# Reading the interface of a minibinder against a histidine phosphatase

The starting design was a helical minibinder of 67 residues, modelled with its first helix lying across a largely loop-built site on its target. That target was a histidine phosphatase family protein from the Terrabacteria group, or possibly one domain of it.

Target sequence: MLNLMVMRHGKSDWDAESSDDHSRPLNTRGKQSAERMGVVLRELGLIPELVVSSTALRARSTAELARISGGWDSRLVLDEDLYGASVRETLAVAAHHGGSASRIMLVGHQPTWGMVIAHLTGSHAEMRTATVADIEVHAESWDDVGQSRGALVSLLQARTFMHGTE

Starting binder sequence: DDEELRAHLLEIVIELMEERGEDDEEKAKEFLRKIEEDPELFKELKKMNPDEQAKKIKEEFKKYFKI

Predicted structure:
Amino acid sequence: MLNLMVMRHGKSDWDAESSDDHSRPLNTRGKQSAERMGVVLRELGLIPELVVSSTALRARSTAELARISGGWDSRLVLDEDLYGASVRETLAVAAHHGGSASRIMLVGHQPTWGMVIAHLTGSHAEMRTATVADIEVHAESWDDVGQSRGALVSLLQARTFMHGTE
Amino acid sequence: DDEELRAHLLEIVIELMEERGEDDEEKAKEFLRKIEEDPELFKELKKMNPDEQAKKIKEEFKKYFKI
């Protein structure tokens, strides 16, 4: 059994509209929720061995803040193929990087994260910003993830763990 | 290729709707379908880089919602 986690980046700052899309940063709430989810995942025992993030600044910042705030010992890798990815491309990224890890996290974007969950599990999950989904993939190797099915084990919305900050 | 374009455009529309307090992904998909129904606009978008696409979609979003 393998665990594929997908995390949608935190809320972005649209007031920087003169910036290119790839460099659109997190807003204050987005940073806070990323930090909070980093701590939550540590407390729940759900620290990934590997984090693969989209190169978009909002995704990379989410991954970095969660890892730092949660004190994760995860490797962090950037992969540009997660920016604007299809479901197929997303699962190919997991297959490429997953190796011997039993739990990995991909940090990226809607609508693809919702579509990945539906593809693997048949579940329709609301992937609000900073949401983490944990999918148990019924495969023995990441090389097989593209042809596998899974079960949605948890859907952790940042709002559930934020008090007075949203 | 078109799949990547649609994913990029739909992300932008979803986030713009969230800024308006609207969490309805189906409305975002409906908007994108209307963009795709304009073959000259969609052909133009295909020629753009991702940043130009984001700017153009934001312009079309503002026109559609009259903001």

The binder's Glu11, Glu15 and Glu18 formed salt bridges with the target's Arg58, Arg24 and Arg8, respectively. Binder Leu10 and Ile14 rested against target Pro111, and binder Leu16 against target Trp14. A binder loop reached target Arg128, while the fourth helix met target Asp20 and Asp21.

All structures and outcomes here came from computational prediction, not measurement, and real binding may differ. Each candidate carried one or two replacements in the binder and was compared with the reference, the best design up to that point.

## 1. Glu18Asp and Asp51Leu

With Glu18Asp and Asp51Leu, predicted affinity decreased sharply. The model could not place this candidate reliably. In the starting design, binder Glu18 had paired with target Arg8, and binder Asp51 had hydrogen-bonded to the backbone of target Asp21. Aspartate has less reach than glutamate, and a leucine side chain cannot hydrogen-bond, so either replacement could have been responsible.

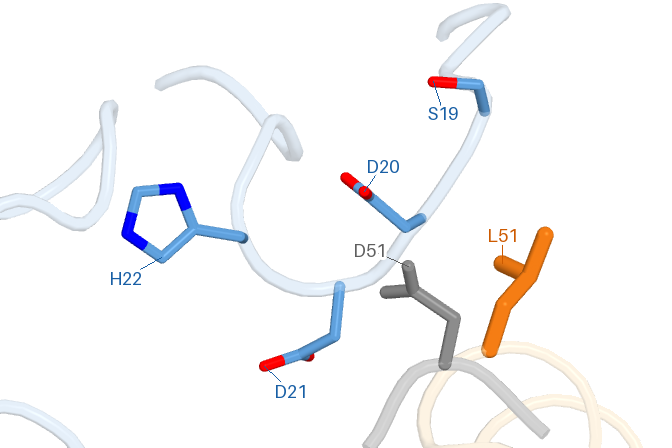
Asp51Leu is shown near target Asp20, Asp21 and His22, with the old side chain gray, the new one orange and target residues blue. These views use one predicted model apiece and draw its polar contacts as dashes; the text counts only contacts that most of the models share.

## 2. Glu4Lys and Glu19His

Glu4Lys together with Glu19His increased predicted affinity. Near the start of the first helix, binder Glu4 had faced a like charge in target Glu89. Lysine turned this into a salt bridge and added a hydrogen bond to the backbone of target Gly84. Binder His19 gave up the glutamate's salt bridge to target Lys11 but stayed against target Trp14. Charge reversal offered the likelier explanation, although it was not tested alone. Both replacements entered the reference.

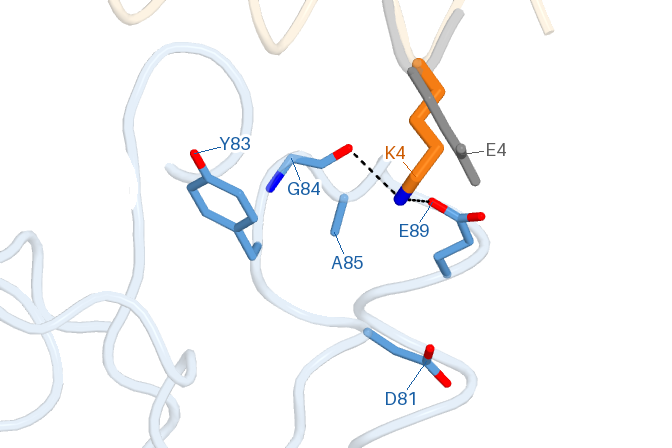
Glu4Lys is shown with target Tyr83, Gly84 and Glu89.

## 3. Glu15Phe and Lys55Arg

Combining Glu15Phe with Lys55Arg brought a large decrease in predicted affinity, and no dependable binding arrangement emerged. Binder Glu15 had hydrogen-bonded to target His9 and Ser12 and paired with target Arg24 and Arg58, none of which phenylalanine could reproduce. Binder Lys55, in the fourth helix, had made no lasting contact, so suspicion fell mainly on position 15.

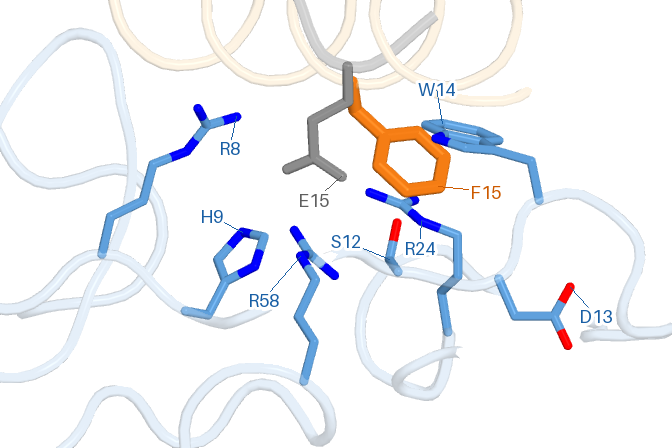
Glu15Phe is overlaid on the reference pose among target His9, Ser12, Trp14, Arg24 and Arg58.

## 4. His8Phe

His8Phe left predicted affinity about the same. In the first helix, binder His8 had only grazed target Asp21 and Tyr83, whereas phenylalanine settled against both. The closer fit brought no evident benefit, and the reference kept histidine.

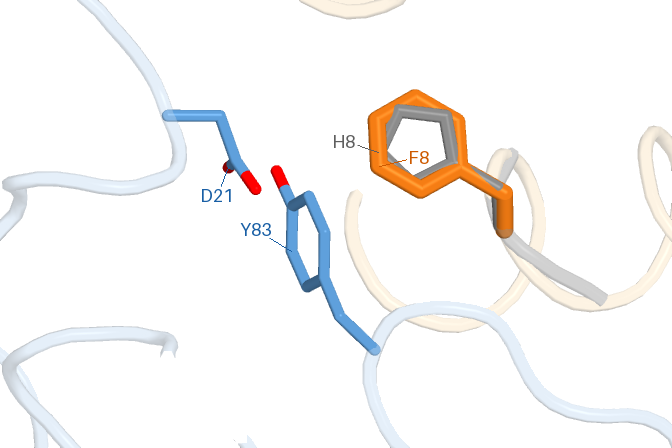
His8Phe is shown beside target Asp21 and Tyr83.

## 5. Glu3Gly and Glu25Tyr

Predicted affinity decreased with Glu3Gly and Glu25Tyr. Glycine lost the faint contact between binder Glu3 and target Ser86. In the second helix, binder Tyr25 leaned on target Pro111, which the glutamate had only brushed. These contacts did not readily explain the decrease, though glycine's tendency to destabilize helices may have contributed.

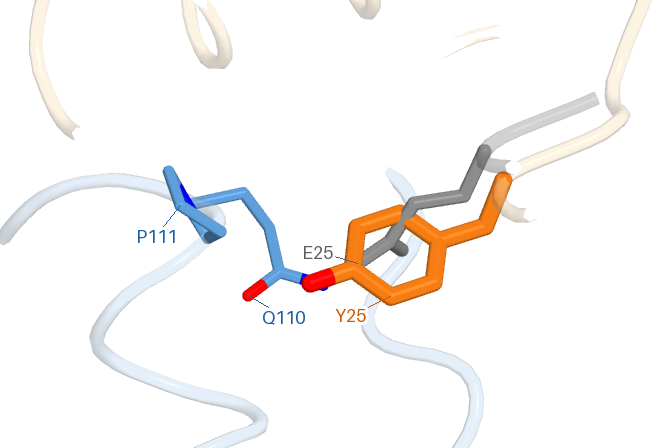
Glu25Tyr is shown with target Gln110 and Pro111.

## 6. Asp51Ser

Asp51Ser made no appreciable difference to predicted affinity. Serine removed the binder's negative charge beside target Asp20 and preserved the hydrogen bond to the backbone of target Asp21. Unlike the repulsion at binder position 4, this one was removed in isolation, and it appeared to have cost little. The replacement was not retained.

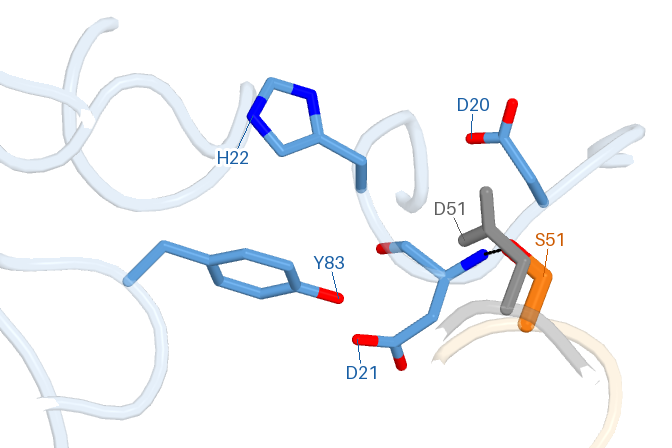
Asp51Ser is shown near target Asp20, Asp21, His22 and Tyr83.

## 7. Glu15Asp

On its own, Glu15Asp decreased predicted affinity steeply. The shorter binder side chain kept the salt bridge to target Arg24 and gained one to target Arg8, but lost target Arg58 and the hydrogen bonds to target His9 and Ser12. In this reference, preserving the charge was apparently not enough when the carboxylate changed partners.

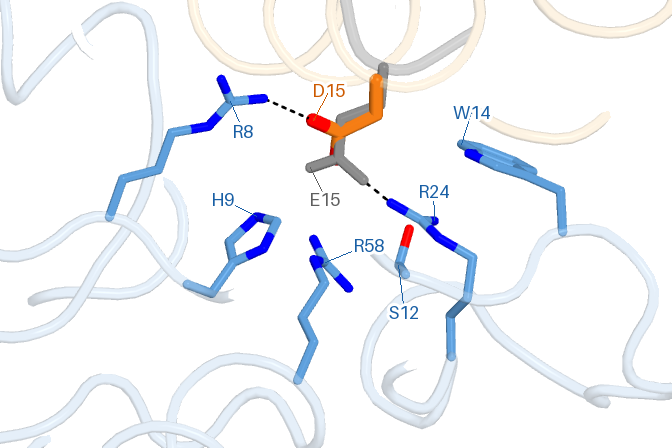
Glu15Asp is shown among target Arg8, His9, Ser12, Arg24 and Arg58.

## 8. Glu15Gln and Glu18Gln

The pair Glu15Gln and Glu18Gln produced a large decrease in predicted affinity, leaving the binder's placement uncertain. Glutamine has nearly the shape of glutamate and can still hydrogen-bond, but it is neutral. The result suggested that target Arg8, Arg24 and Arg58 needed negative charge opposite them, without showing which binder position mattered more.

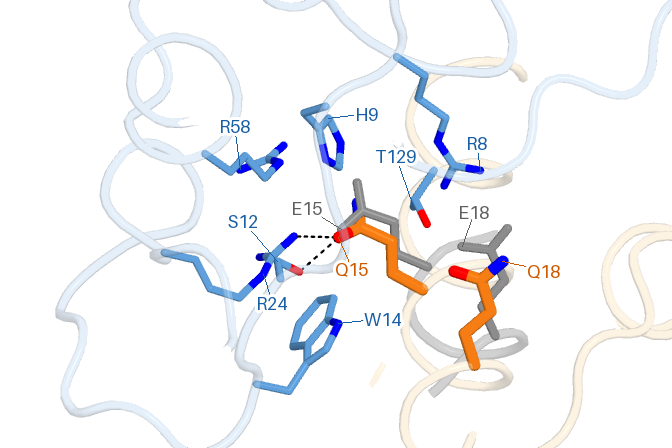
Glu15Gln and Glu18Gln are shown with target Arg8, His9, Arg24 and Arg58.

## 9. Glu15Leu and Glu18Asp

When Glu15Leu was combined with Glu18Asp, predicted affinity decreased heavily. No trustworthy complex was obtained. Leucine offered only hydrocarbon where binder Glu15 had met charged and polar groups, and binder Asp18 may have struggled to reach target Arg8. The two effects could not be separated.

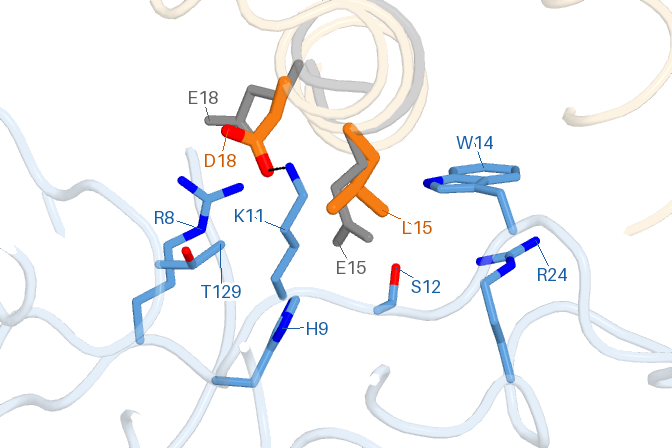
Glu15Leu and Glu18Asp are shown near target Arg8, His9, Trp14 and Arg24.

## 10. Glu11Asp and Asp23Glu

Glu11Asp and Asp23Glu gave an increase in predicted affinity. Binder Asp11 retained the salt bridge to target Arg58 and the hydrogen bond to target His109, while losing contact with target His9 and Gln110. In the loop, binder Glu23 paired with target Arg128 as the aspartate had.

Nearby, binder Ile12 came to rest on target Asp21 and binder Ile14 on target Gln110. The first helix may therefore have seated more snugly, though neither replacement could be credited alone. This candidate became the reference.

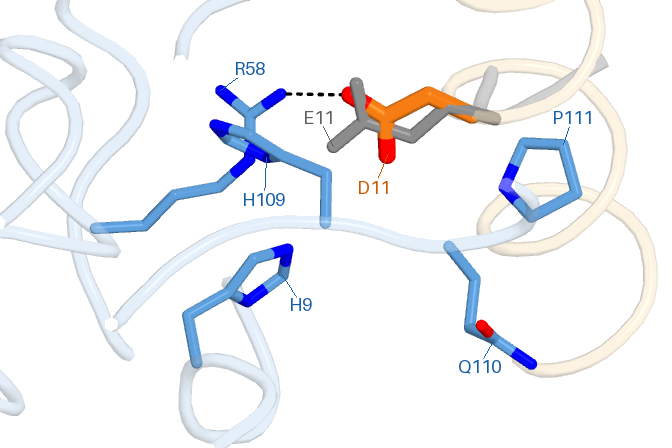
Glu11Asp is shown with target His9, Arg58, His109 and Gln110.

## 11. Ala7Ile

Predicted affinity increased with Ala7Ile. In the first helix, the binder's small alanine had only skimmed the surface around target Gly84, Ala85 and Pro111. Isoleucine pressed against target Gly84 and Ser86, probably filling space that alanine left open. The gain came despite binder Glu3 losing its packing against target Ser86, and binder His8 against target Tyr83. Ile7 was carried forward.

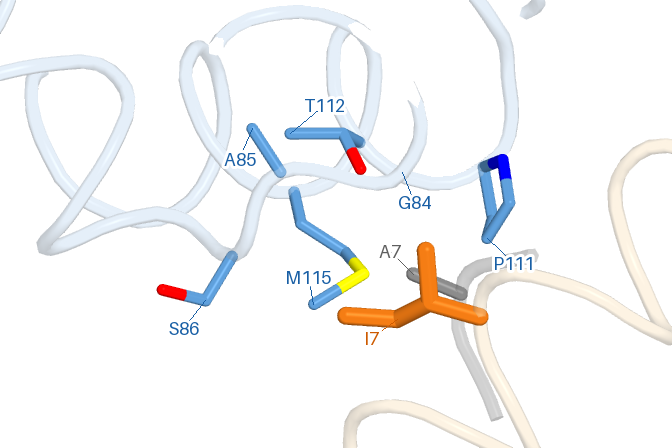
Ala7Ile is shown beside target Gly84, Ala85, Ser86 and Pro111.

## 12. Asp24Lys and Glu25Thr

Asp24Lys with Glu25Thr decreased predicted affinity. In this reference, binder Glu25 had hydrogen-bonded to target Gln110, which the shorter threonine scarcely reached. Binder Lys24, in the loop, made only glancing contact with target Glu126, and binder Glu23 no longer packed against target Arg128. A lost hydrogen bond or a shifted loop could each have contributed.

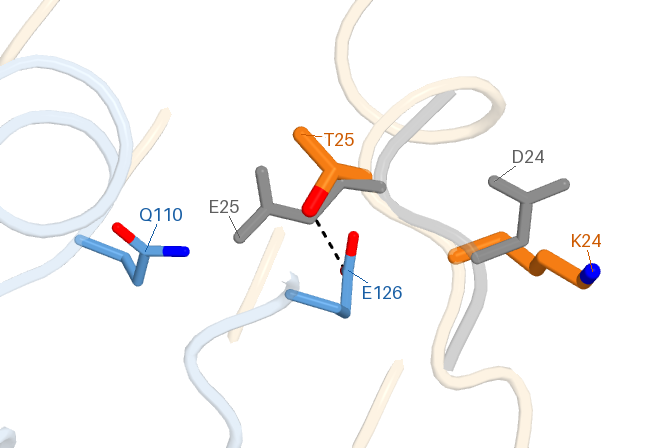
Glu25Thr and Asp24Lys are shown with target Gln110 and Glu126.

## 13. Glu15Lys and Glu18Asp

A large decrease in predicted affinity followed Glu15Lys and Glu18Asp. The model found no convincing position for the binder. Lysine would have brought positive charge toward target Arg24 and Arg58, making repulsion a plausible cause, although the shortened acid at binder position 18 again complicated the reading.

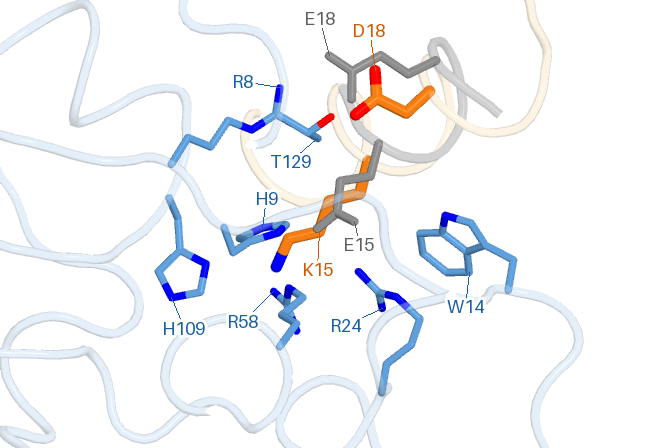
Glu15Lys and Glu18Asp are overlaid on the reference pose near target Arg8, Arg24 and Arg58.

## 14. Glu15Asp

Applied to the current reference, Glu15Asp left predicted affinity essentially unchanged. Binder Asp15 again lacked the hydrogen bonds to target His9 and Ser12, but this time it reached target Arg58 as well as Arg8 and Arg24. That may explain the contrast with candidate 7, which lacked the binder's Ile7, Asp11 and Glu23. The same replacement could thus behave differently in different surroundings. Glu15 stayed.

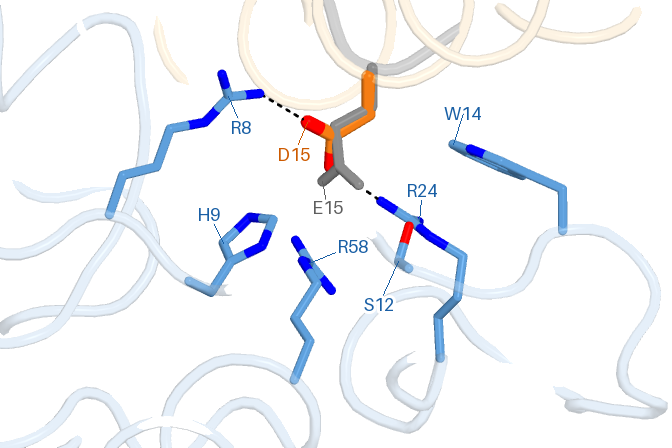
Glu15Asp is shown with target Arg8, Trp14, Arg24 and Arg58.

## 15. Glu15Asp and His19Tyr

Pairing Glu15Asp with His19Tyr decreased predicted affinity. Binder Asp15 held the same arginines as in candidate 14. Binder Tyr19 lay against target Trp14, as histidine had, and added a hydrogen bond to the target's own Asp15. Since Glu15Asp alone had been neutral, the tyrosine was implicated, at least in this combination, but its contacts did not reveal why.

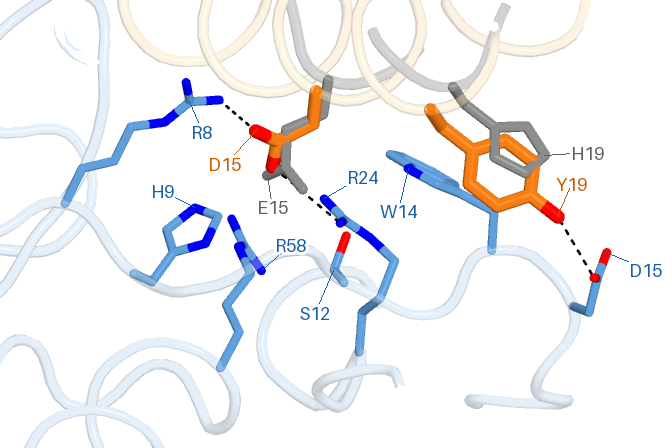
Glu15Asp and His19Tyr are shown near target Trp14, Asp15, Arg24 and Arg58.

## 16. Glu15Asp and Asp51Glu

Predicted affinity held roughly steady with Glu15Asp and Asp51Glu. Binder Asp15 behaved as in candidate 14. Binder Glu51 hydrogen-bonded to the backbone of target Asp21 and His22 while remaining near the like charge of target Asp20. As with serine, this position seemed tolerant of another polar residue. The reference was unchanged.

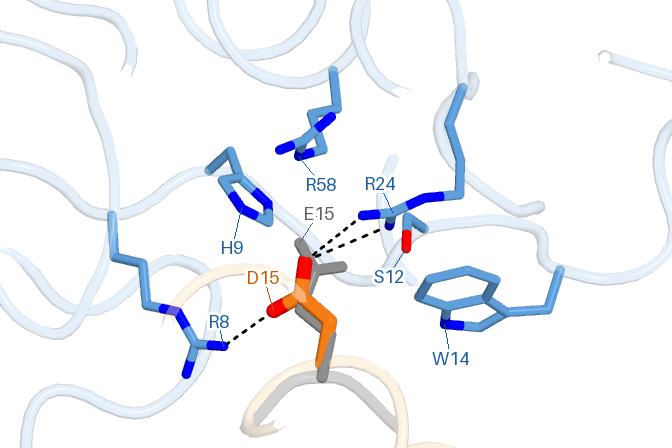
Glu15Asp is shown among target Arg8, His9, Trp14, Arg24 and Arg58.

## 17. Leu10Phe and Ile14Val

Leu10Phe and Ile14Val together decreased predicted affinity markedly. Binder Phe10 still rested on target Pro111, but binder Val14 lost isoleucine's packing against target Gln110 and Pro111. Binder Asp11 also stopped packing against target His109, and binder Glu25 lost its hydrogen bond to target Gln110. A smaller side chain, a bulkier neighbor on the same helix face, or both had apparently loosened a close fit.

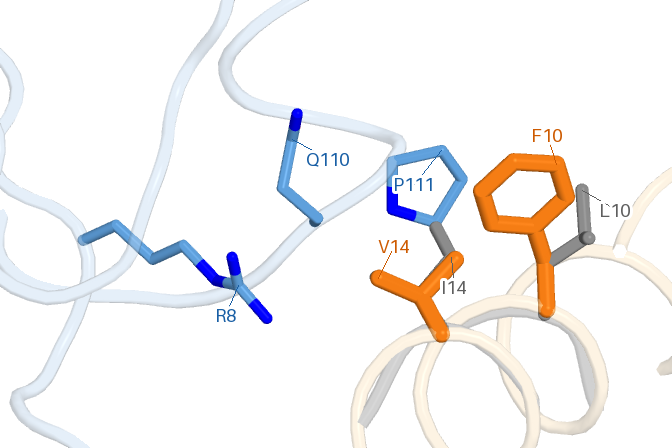
Ile14Val and Leu10Phe are shown with target Arg8, Gln110 and Pro111.

## 18. Glu3Gln

Glu3Gln had little effect on predicted affinity. Both binder side chains made only marginal contact with target Ser86, so charge seemed unimportant at this edge of the interface. Glu3 was kept.

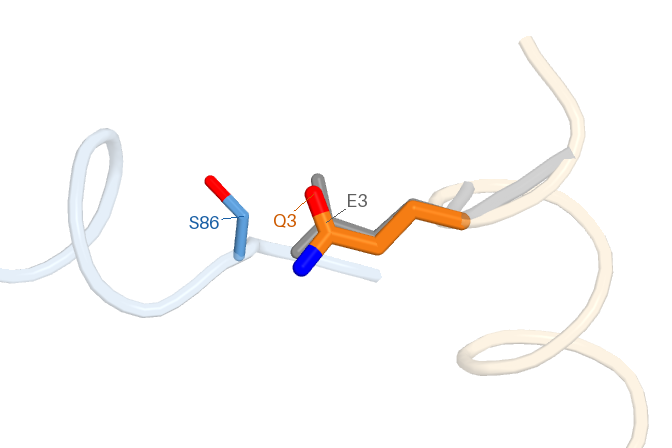
Glu3Gln is shown beside target Ser86.

## 19. Ile12Phe and Lys58Glu

With Ile12Phe and Lys58Glu, predicted affinity decreased. Binder Ile12 had rested on target Asp21, whereas phenylalanine turned to target Trp14. In the fourth helix, binder Lys58 had lain against that tryptophan, and glutamate made no persistent contact. The new aromatic packing apparently did not make up for what was lost, and neither replacement was kept.

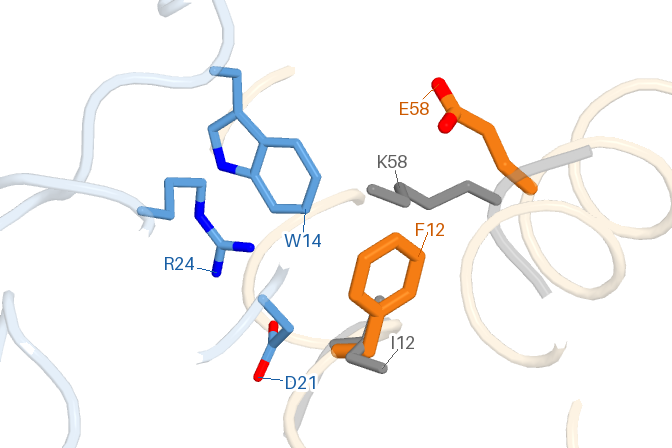
Ile12Phe and Lys58Glu are shown near target Trp14, Asp21 and Arg24.

## What this target wants from a binder

The best design overall was candidate 11, carrying Glu4Lys, Ala7Ile, Glu11Asp, Glu19His and Asp23Glu. Its interface was modelled with confidence, and its predicted affinity was far above that of the starting design.

Final binder sequence: DDEKLRIHLLDIVIELMEHRGEEDEEKAKEFLRKIEEDPELFKELKKMNPDEQAKKIKEEFKKYFKI

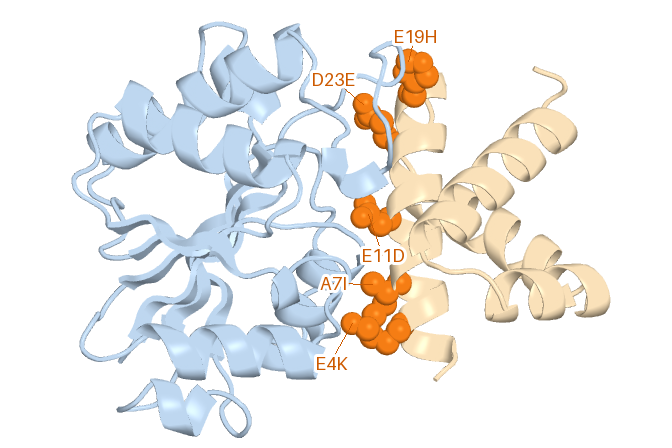
The whole final complex is shown with the target pale blue, the binder pale orange and the side chains that differ from the start as orange spheres.

The predictions favored acidic binder residues facing the target's arginines: Asp11 at Arg58, Glu15 at Arg24 and Arg58, Glu18 at Arg8, and Glu23 at Arg128 and Arg159. Glutamate was the safer choice at binder position 15, where aspartate was tolerated only in the later reference. Every candidate that altered binder Glu18 fared much worse, though always alongside another replacement.

Around those charges, the predictions favored fitted aliphatic side chains, with binder Ile7 against target Gly84 and Ser86, and binder Leu10 and Ile14 against target Pro111. The preferred design also placed binder Lys4 opposite target Glu89, Ile12 on target Asp21, Glu25 by target Gln110, and Leu16, His19 and Lys58 around target Trp14. Binder positions 3, 8 and 51 tolerated some replacements without benefit.

The predictions argued against neutral or positive residues facing the arginine cluster, against disturbing the packing on target Pro111, and against assuming that a larger aromatic ring or an extra hydrogen bond would help.